# Fitting a nanobody to an MPN domain protein

A protein surface that mixes charged, polar and oily side chains poses an awkward chemical problem. A binder must cover the nonpolar parts while replacing the hydrogen bonds that any buried polar group once made with water. The site here, on an MPN domain-containing protein from Monodopsidaceae, spreads such a mixture over helices, strands and loops.

Target sequence: MVELQALPTLKILLHTAKYPHAEVCGLLLGPVNDVPIIDDAVPLFHHITVGPLMETAFLMVEQYANSEGKRLAGFYHAAAQANGPETHPFMVTLVGKELASHRPDAILLRVKNEALSSRAAVPFEVLPLPGVEGAPKVEPVTVSPRGIQAFDQVSGNGKFAACRSLVDMDEHFDDARRDFRNRHIGDYL

The binder is a nanobody of 118 residues, with three variable loops (CDR1, CDR2 and CDR3) on a supporting framework.

Starting sequence: QVKLEESGGGLVQAGGSLRLSCAASGSTFSDYVMGWFRQAPGKEREFVADIPRNDASTYYADSVKGRFTIYRDNYKNTVYLQMNSLKPEDTAVYYCNAYDKRIGRDYWGQGTQVTVSS

Predicted structure:
């Protein structure tokens, strides 16, 4: 059973909140010696990205993961909140195929936009990786209650400073001074 | 790695009080954000209160604000939850949480049952 820790939970939810009118995606990291745990996330894209930039992003995230003693564990995707979920979006196809070439056992997490306004359901679900046959489906994902609570705190009362401060790889490519590692986000936990 | 052991749960009538304790062992207690969460039957685990490692303001869920008080004793490596004016809706398993910001890890206790009867 996969366990999504507080930090990746918060980063993913902030990414969706920062770009509510766009689909977003990013990579999931976990410790090399504890496969069921996802303990970080790296926001990547909020618009459709071409192959060379995607390859560069993967290399940078892999280097970051290695420096932290972590490995690529999966990726996450959220459809635009103004549109319904897409069955097979281009972003999922492109990012999923690139990740599968590195980690065929990686998971795909979809952010359930319909669950973001209600706490009756877990806001994530597992989807099949595109182009990977026989990939295991990880049906239950345990989500950190601390991560959910932290998101509710920073999004309450219309205060969005944490959302605006989150950096994805698109933003890093536009301005390298903006740090895609988002080490400051842990301060909200 | 830190180990957390809750105590102080039990059965109490509505309007009564309980104090939960959570003893931490095996690491530097003062480095953690300590907190309490609870889980009622058939519901998701929900936040109750936390207390930051740096003596910043405590924070409470709206449903318990004014009735519950979290505090910590760094000499005893213990965090407490004082629960006053208890309601049947407070019936749940209460979990102690320690969060290590340096490594992004949550640690959880086994939980202690609190039952509030009318």
């Amino acid at each position: 059973m996969v366990e999504l820790q507080a930090l990746p939970t918060l980063k993913i939810l902030l990414h969706t909140a920062k770009y509510p009118h766009a689909e977003v995606c990013g990579l999931l990291l976990g410790p090399v010696n504890d496969v069921p745990i996802i303990d970080d996330a790296v926001p990547l894209f909020h618009h459709i990205t071409v192959g060379p930039l995607m390859e560069t992003a993967f290399l940078m995230v892999e280097q970051y993961a290695n420096s932290e003693g972590k490995r690529l564990a999966g990726f996450y995707h959220a459809a635009a909140q103004a549109n319904g979920p897409e069955t097979h979006p281009f972003m999922v196809t492109l990012v999923g195929k690139e990740l599968a070439s590195h980690r065929p056992d990686a998971i795909l997490l979809r952010v359930k936009n319909e669950a973001l306004s209600s706490r009756a359901a877990v806001p994530f679900e597992v989807l099949p990786l595109p182009g990977v046959e026989g990939a295991p489906k990880v049906e239950p994902v345990t989500v950190s209650p601390r991560g959910i609570q932290a998101f509710d705190q920073v999004s309450g009362n219309g205060k969005f400073a944490a959302c605006r401060s989150l950096v994805d790889m698109d933003e890093h490519f536009d301005d390298a001074r903006r740090d895609f590692r988002n080490r400051h986000i842990g301060d909200y936990l | 790695q830190v180990k957390l052991e809750e105590s102080g749960g039990g059965l109490v009538q509505a309007g009564g009080s309980l104090r939960l304790s959570c003893a931490a062992s095996g690491s530097t207690f003062s480095d953690y954000v300590m907190g309490w969460f609870r889980q009622a039957p058939g519901k998701e685990r929900e936040f109750v209160a936390d207390i930051p490692r740096n003596d910043a303001s405590t924070y409470y869920a709206d449903s318990v604000k004014g009735r519950f008080t979290i505090y910590r004793d760094n000499y005893k490596n213990t965090v407490y939850l004082q629960m006053n004016s208890l309601k049947p809706e407070d019936t749940a398993v209460y979990y102690c949480n320690a969060y290590d910001k340096r490594i992004g890890r949550d640690y959880w206790g086994q939980g202690t049952q609190v039952t509030v009867s009318s």

Residues are numbered sequentially along each chain, not by an antibody scheme. Every structure and effect described here comes from computer prediction, not from measurement. Each round mutates the working design, the best so far, and is compared with it. At the outset, the nanobody has no reliably predicted placement on the target.

## Round 1

What happens when the binder's CDR3 receives Lys101→His?

Result: The mutation is predicted to be deleterious. Histidine replaces a flexible positive side chain with a shorter, mostly neutral ring. Neither version docks convincingly, so no particular contact can be blamed. Lys101 stays.

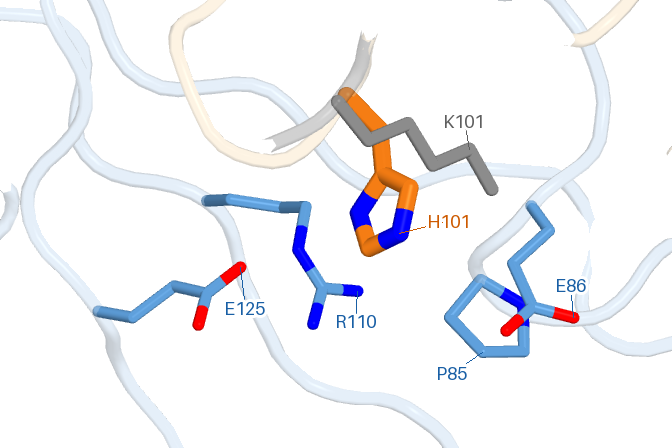
Lys101→His near target Pro85, Glu86, Arg110 and Glu125, with the old binder overlaid on the new pose, the old side chain gray, the new one orange and target residues blue. These views use one predicted model apiece and draw its polar contacts as dashes; the description keeps to bonds found in a majority of the models.

## Round 2

How does the binder respond to Asn97→Ser, Arg105→Val and Asp106→Tyr, all in CDR3?

Result: The modelled interface deteriorates. The loop gives up a positive and a negative charge and gains hydrophobic surface, but its placement remains uncertain. The three effects cannot be separated, and none of the mutations is kept.

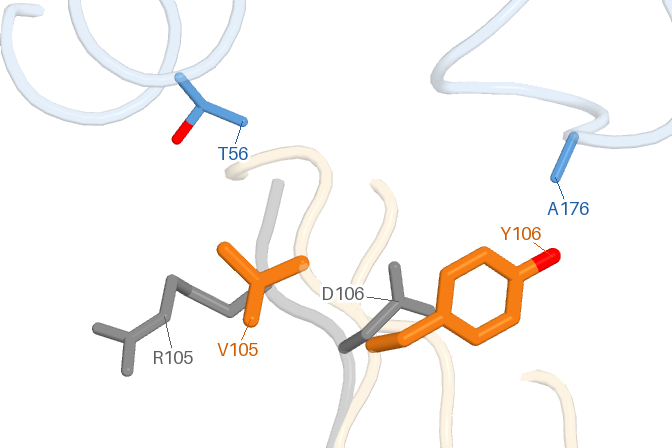
Asp106→Tyr and Arg105→Val with target Thr56 and Ala176, the old binder overlaid on the new pose.

## Round 3

What is the effect of Val33→Tyr in the binder's CDR1?

Result: This change is predicted to be deleterious. A small branched side chain becomes a large aromatic one, and there is still no dependable model of the complex to show why that costs anything. The starting sequence remains the working design.

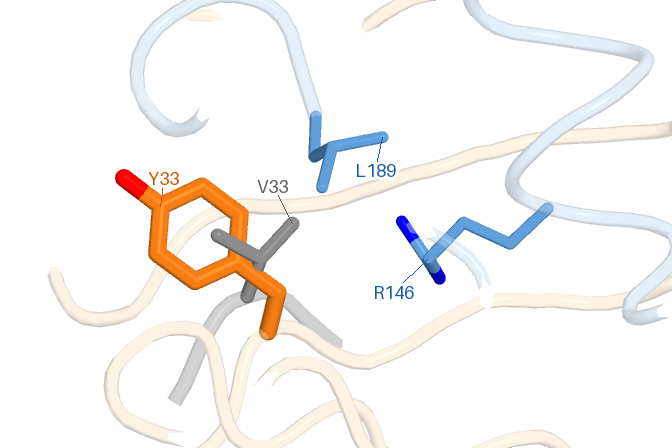
Val33→Tyr with target Arg146 and Leu189.

## Round 4

What follows from combining Gly35→Trp in CDR1, Asn54→Lys in CDR2 and Asp106→Glu in CDR3?

Result: The modelled interface improves greatly, and a well-defined complex appears. The binder's Trp35 rests against the target's helical Arg146, whose long side chain and flat charged tip suit an aromatic neighbor. Binder Glu106 lies against target Gln5 and Ala6. Its backbone hydrogen-bonds to Gln5, and it also bonds to the backbone of Ala6 and to Ser144.

Glutamate is one carbon longer than aspartate, which may bring these partners within reach. Lys54 makes no lasting contact, so Trp35 and Glu106 are the likelier contributors, although this round isolates neither. All three enter the working design.

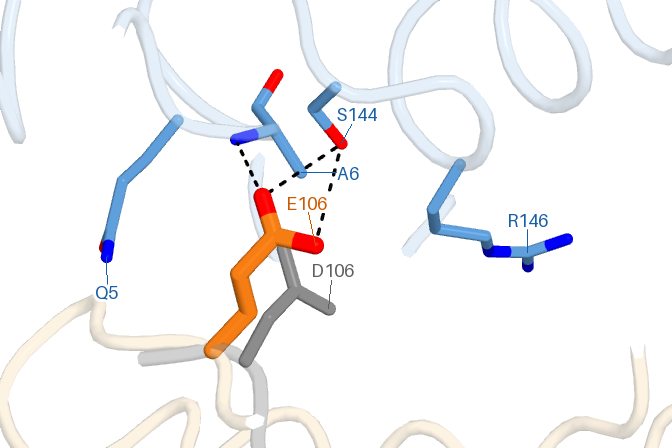
Asp106→Glu with target Gln5, Ala6, Ser144 and Arg146.

## Round 5

How does Tyr99→Glu in CDR3 affect the complex?

Result: It is predicted to be strongly deleterious. The binder's Tyr99 lies against target Leu189, and with glutamate the nanobody can no longer be placed reliably. A carboxylate is probably a poor substitute for a ring beside a leucine, since it offers little nonpolar surface and is costly to shield from water. Tyr99 is retained.

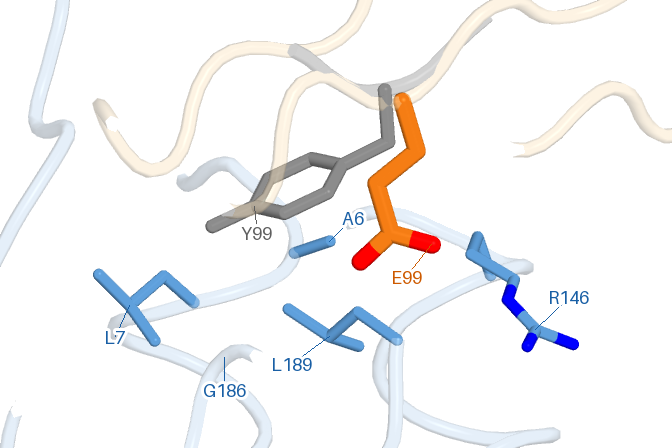
Tyr99→Glu with target Ala6, Leu7, Arg146, Gly186 and Leu189, the variant overlaid on the earlier pose.

## Round 6

What does Trp35→Tyr do in CDR1?

Result: The modelled interface deteriorates. Like tryptophan, tyrosine sits against target Arg146. It also touches Gln149, and binder Asp50 gains a hydrogen bond to target Gln153, so the contacts do not explain the decline. The larger indole ring may simply cover the arginine better. The working design keeps Trp35.

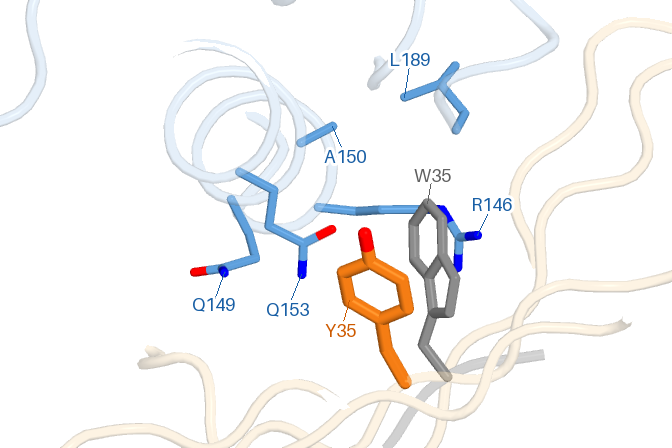
Trp35→Tyr with target Arg146, Gln149, Ala150, Gln153 and Leu189.

## Round 7

How does the design fare with Val33→Ser in CDR1?

Result: The mutation is predicted to be beneficial. Valine makes only a packing contact with target Leu189. Serine hydrogen-bonds to that residue's backbone, and to target Arg146 through both its own side chain and its backbone.

A small hydroxyl group seems well suited to the polar atoms here. Tyrosine, tried in round 3, also has a hydroxyl but holds it much farther out, and it was tested before the binder had a settled placement. Ser33 is carried forward.

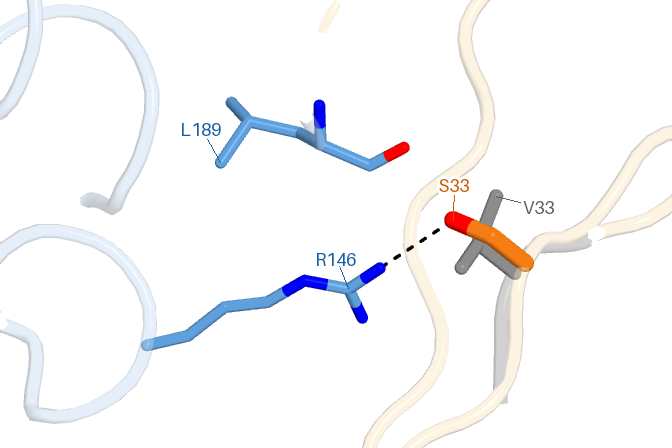
Val33→Ser with target Arg146 and Leu189.

## Round 8

What comes of Gly104→Arg in CDR3?

Result: The change is predicted to be neutral. Glycine only grazes target Gln5, Leu7 and Asp39. Arginine leans on Leu7, forms salt bridges with Asp40 and Glu68, and hydrogen-bonds to Tyr64. It also brings its positive charge close to the target's Lys70 and Arg183, so attraction and repulsion may roughly cancel. Gly104 stays.

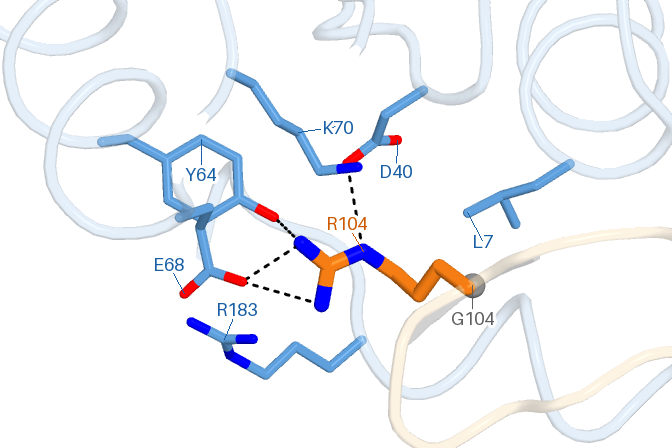
Gly104→Arg with target Leu7, Asp40, Tyr64, Glu68, Lys70 and Arg183.

## Round 9

What happens when Asp50→Glu in CDR2 joins Asn97→Ile and Tyr99→Phe in CDR3?

Result: The modelled interface deteriorates sharply, and the binder shifts on the target. Glu50 forms a salt bridge with target Arg146, whereas Asp50 only brushes Gln153. However, Ile97 lacks the hydrogen bond that Asn97 makes to Arg146, and Phe99 keeps contact with Leu189 but not with the arginine. Binder Ser33 also loses its bonds to Arg146 and Leu189.

In the shifted position, binder Trp35, Phe37 and Glu44 meet target Ala6, Ser144 and Val122, respectively. These gains apparently cannot make up for the disrupted network around Arg146. No single mutation can be held responsible, and all are dropped.

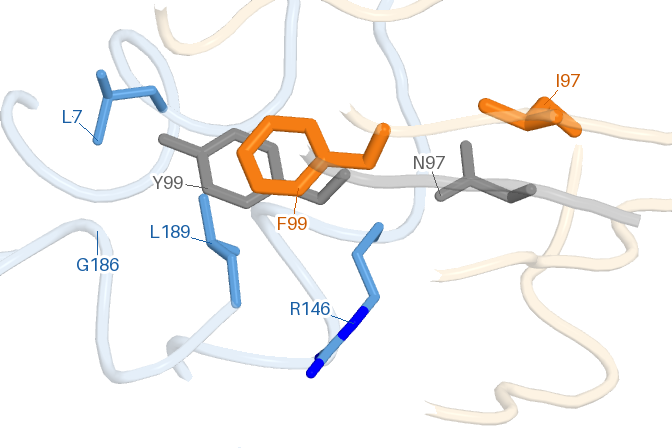
Tyr99→Phe and Asn97→Ile with target Leu7, Arg146, Gly186 and Leu189.

## Round 10

What does Asn97→Tyr do on its own in CDR3?

Result: A strongly deleterious effect is predicted. The binder's Asn97 hydrogen-bonds to target Arg146, and with tyrosine no trustworthy docking remains. The ring is probably too bulky to fit there or to put its hydroxyl where the amide sits. The working design is unchanged.

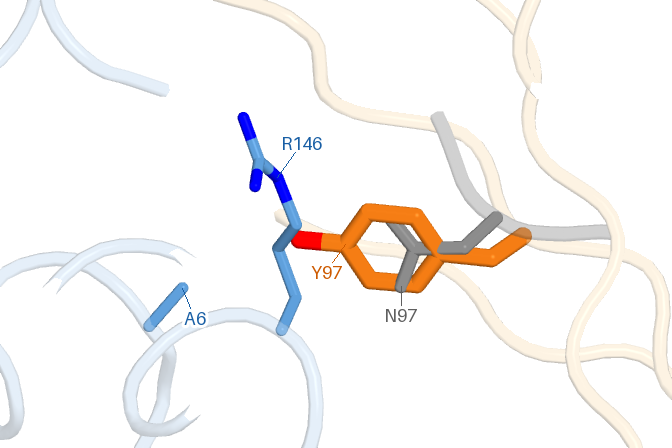
Asn97→Tyr with target Ala6 and Arg146.

## Round 11

How do Tyr32→Leu in CDR1, Tyr59→Ile in CDR2 and Ile103→Thr in CDR3 act together?

Result: The modelled interface improves, though the contacts offer little explanation. Binder position 32 has no persistent target partner before or after. Ile59 rests on target Gln153 as the tyrosine does, and Thr103, like isoleucine, just skims target Lys70.

Elsewhere, binder Tyr99 takes over from Lys101 in touching target Gly186. A subtle adjustment of the loops may be responsible, but the credit belongs to the set as a whole. All three mutations join the working design.

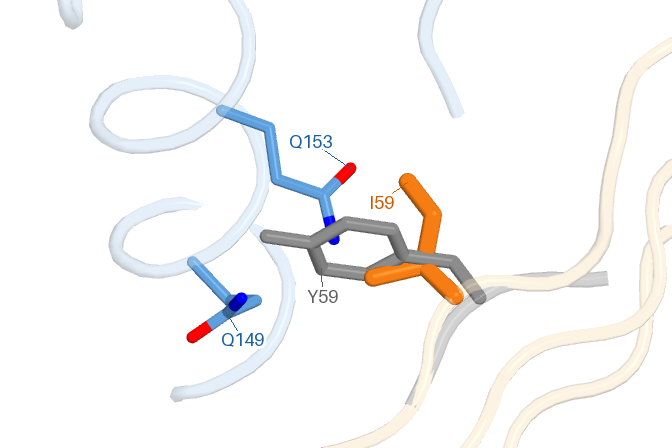
Tyr59→Ile with target Gln149 and Gln153.

## Round 12

What is the net effect of Trp35→Gly in CDR1, Asp50→Thr in CDR2 and Gly104→Ile in CDR3?

Result: The combination is predicted to be neutral. Binder Trp35 covers target Arg146, Gln149 and Ala150, while glycine scarcely reaches Arg146. Thr50 makes only slight contact with Arg146 and Gln149.

Meanwhile, Ile104 settles against target Asp40, Glu68 and Lys70, and the backbones of binder Ile104 and Thr103 hydrogen-bond to Lys70. Binder Lys101 gains a salt bridge with target Asp187, and Tyr99 trades target Gly186 for Leu7. The new CDR3 contacts may offset the missing tryptophan. The working design stays as it is.

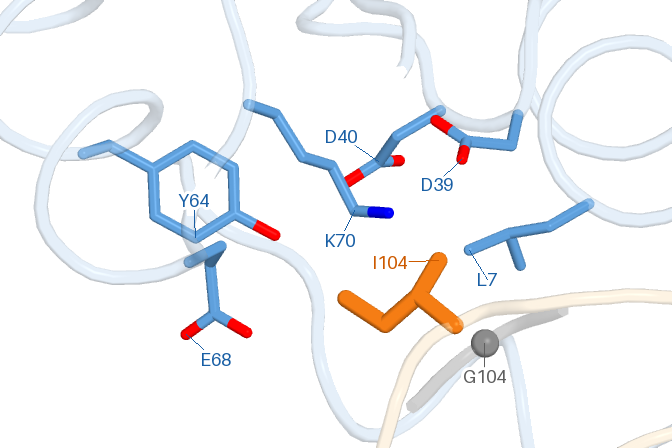
Gly104→Ile with target Leu7, Asp39, Asp40, Tyr64, Glu68 and Lys70.

## Round 13

What follows from Trp35→Ile in CDR1, Asp50→Gly in CDR2 and Glu106→Leu in CDR3?

Result: The modelled interface deteriorates severely, leaving no reliable placement. Isoleucine removes the ring that covers target Arg146, and leucine cannot reproduce the glutamate side chain's hydrogen bonds to target Ala6 and Ser144. Since round 12 tolerates other changes at positions 35 and 50, losing Glu106 is a plausible cause, though those changes came with possible compensation. None of the three is kept.

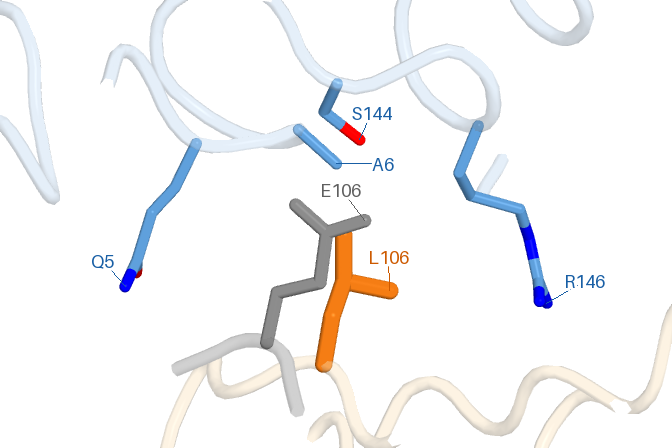
Glu106→Leu with target Gln5, Ala6, Ser144 and Arg146.

## Round 14

How does the binder fare with Asp50→Ser and Ile59→Phe in CDR2, plus Glu106→Ser in CDR3?

Result: This set is predicted to be strongly deleterious, and the docking again becomes uncertain. Binder Asp50 only grazes target Gln153, and position 59 has already accommodated an aromatic ring against that residue. Suspicion therefore falls on Ser106, which is polar but probably too short to span target Ala6 and Ser144. That remains an inference, as the mutation is not tested alone. The set is discarded.

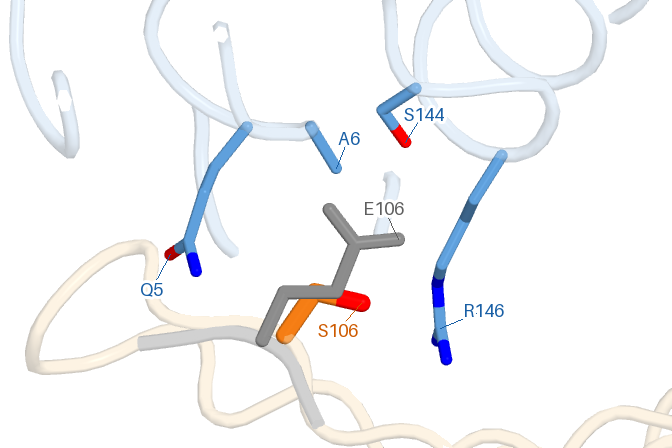
Glu106→Ser with target Gln5, Ala6, Ser144 and Arg146, the variant overlaid on the earlier pose.

## Round 15

What is the effect of Asn97→Gln in CDR3?

Result: The modelled interface deteriorates markedly. Both amides lie against target Arg146 and hydrogen-bond to it, and binder Tyr99 even gains contact with target Leu7, so the contacts do not account for the loss. The extra carbon may strain a closely fitted arrangement. Asn97 stays.

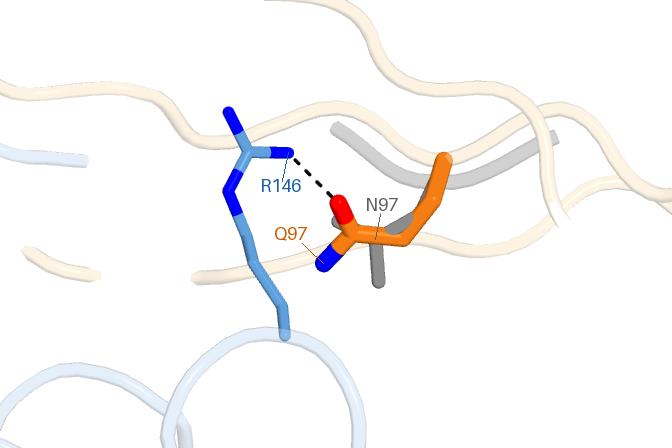
Asn97→Gln with target Arg146.

## The best design

The best design overall is the one from round 11. Its modelled interface is greatly improved over the start and is predicted with confidence. It carries Tyr32→Leu, Val33→Ser, Gly35→Trp, Asn54→Lys, Tyr59→Ile, Ile103→Thr and Asp106→Glu.

Final sequence: QVKLEESGGGLVQAGGSLRLSCAASGSTFSDLSMWWFRQAPGKEREFVADIPRKDASTIYADSVKGRFTIYRDNYKNTVYLQMNSLKPEDTAVYYCNAYDKRTGREYWGQGTQVTVSS

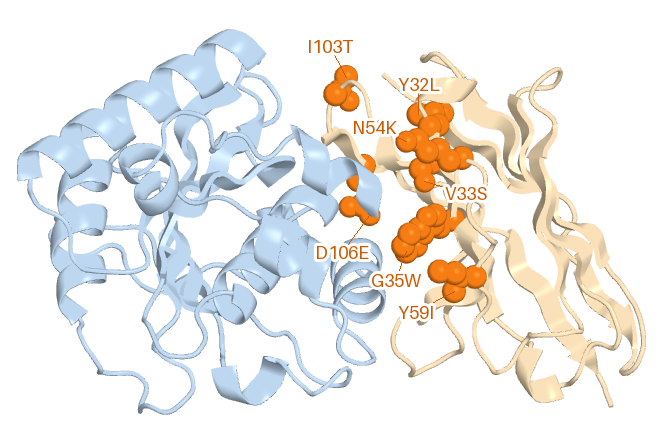
The whole final complex, with the target pale blue, the binder pale orange and side chains that differ from the start as orange spheres.

## What this target wants from a binder

The predictions favor a binder that surrounds the target's Arg146 with short polar side chains and aromatic rings. Binder Ser33 and Asn97 supply hydrogen bonds, with asparagine preferred even to glutamine. Trp35 covers Arg146, Gln149 and Ala150 and does better than tyrosine, though its loss is tolerated in one combination. Tyr99 spans Arg146, Gly186 and Leu189.

A second anchor appears to be binder Glu106, long and polar enough to link target Gln5, Ala6 and Ser144. Binder Arg105 forms salt bridges with target Asp34 and Asp39, and Ile59 rests on Gln153. The framework adds Phe37, Arg45 and Trp108 against target Pro145, and Phe47 against Gln149. None of these is tested individually.

The models argue against a larger side chain at binder position 97, a negative charge at 99, and combinations that give up Glu106. They also show that extra contacts need not improve an interface: arginine at 104 reaches a patch of mixed charges with no net gain, and a new salt bridge to Arg146 does not rescue a design that loses the hydrogen bonds around it.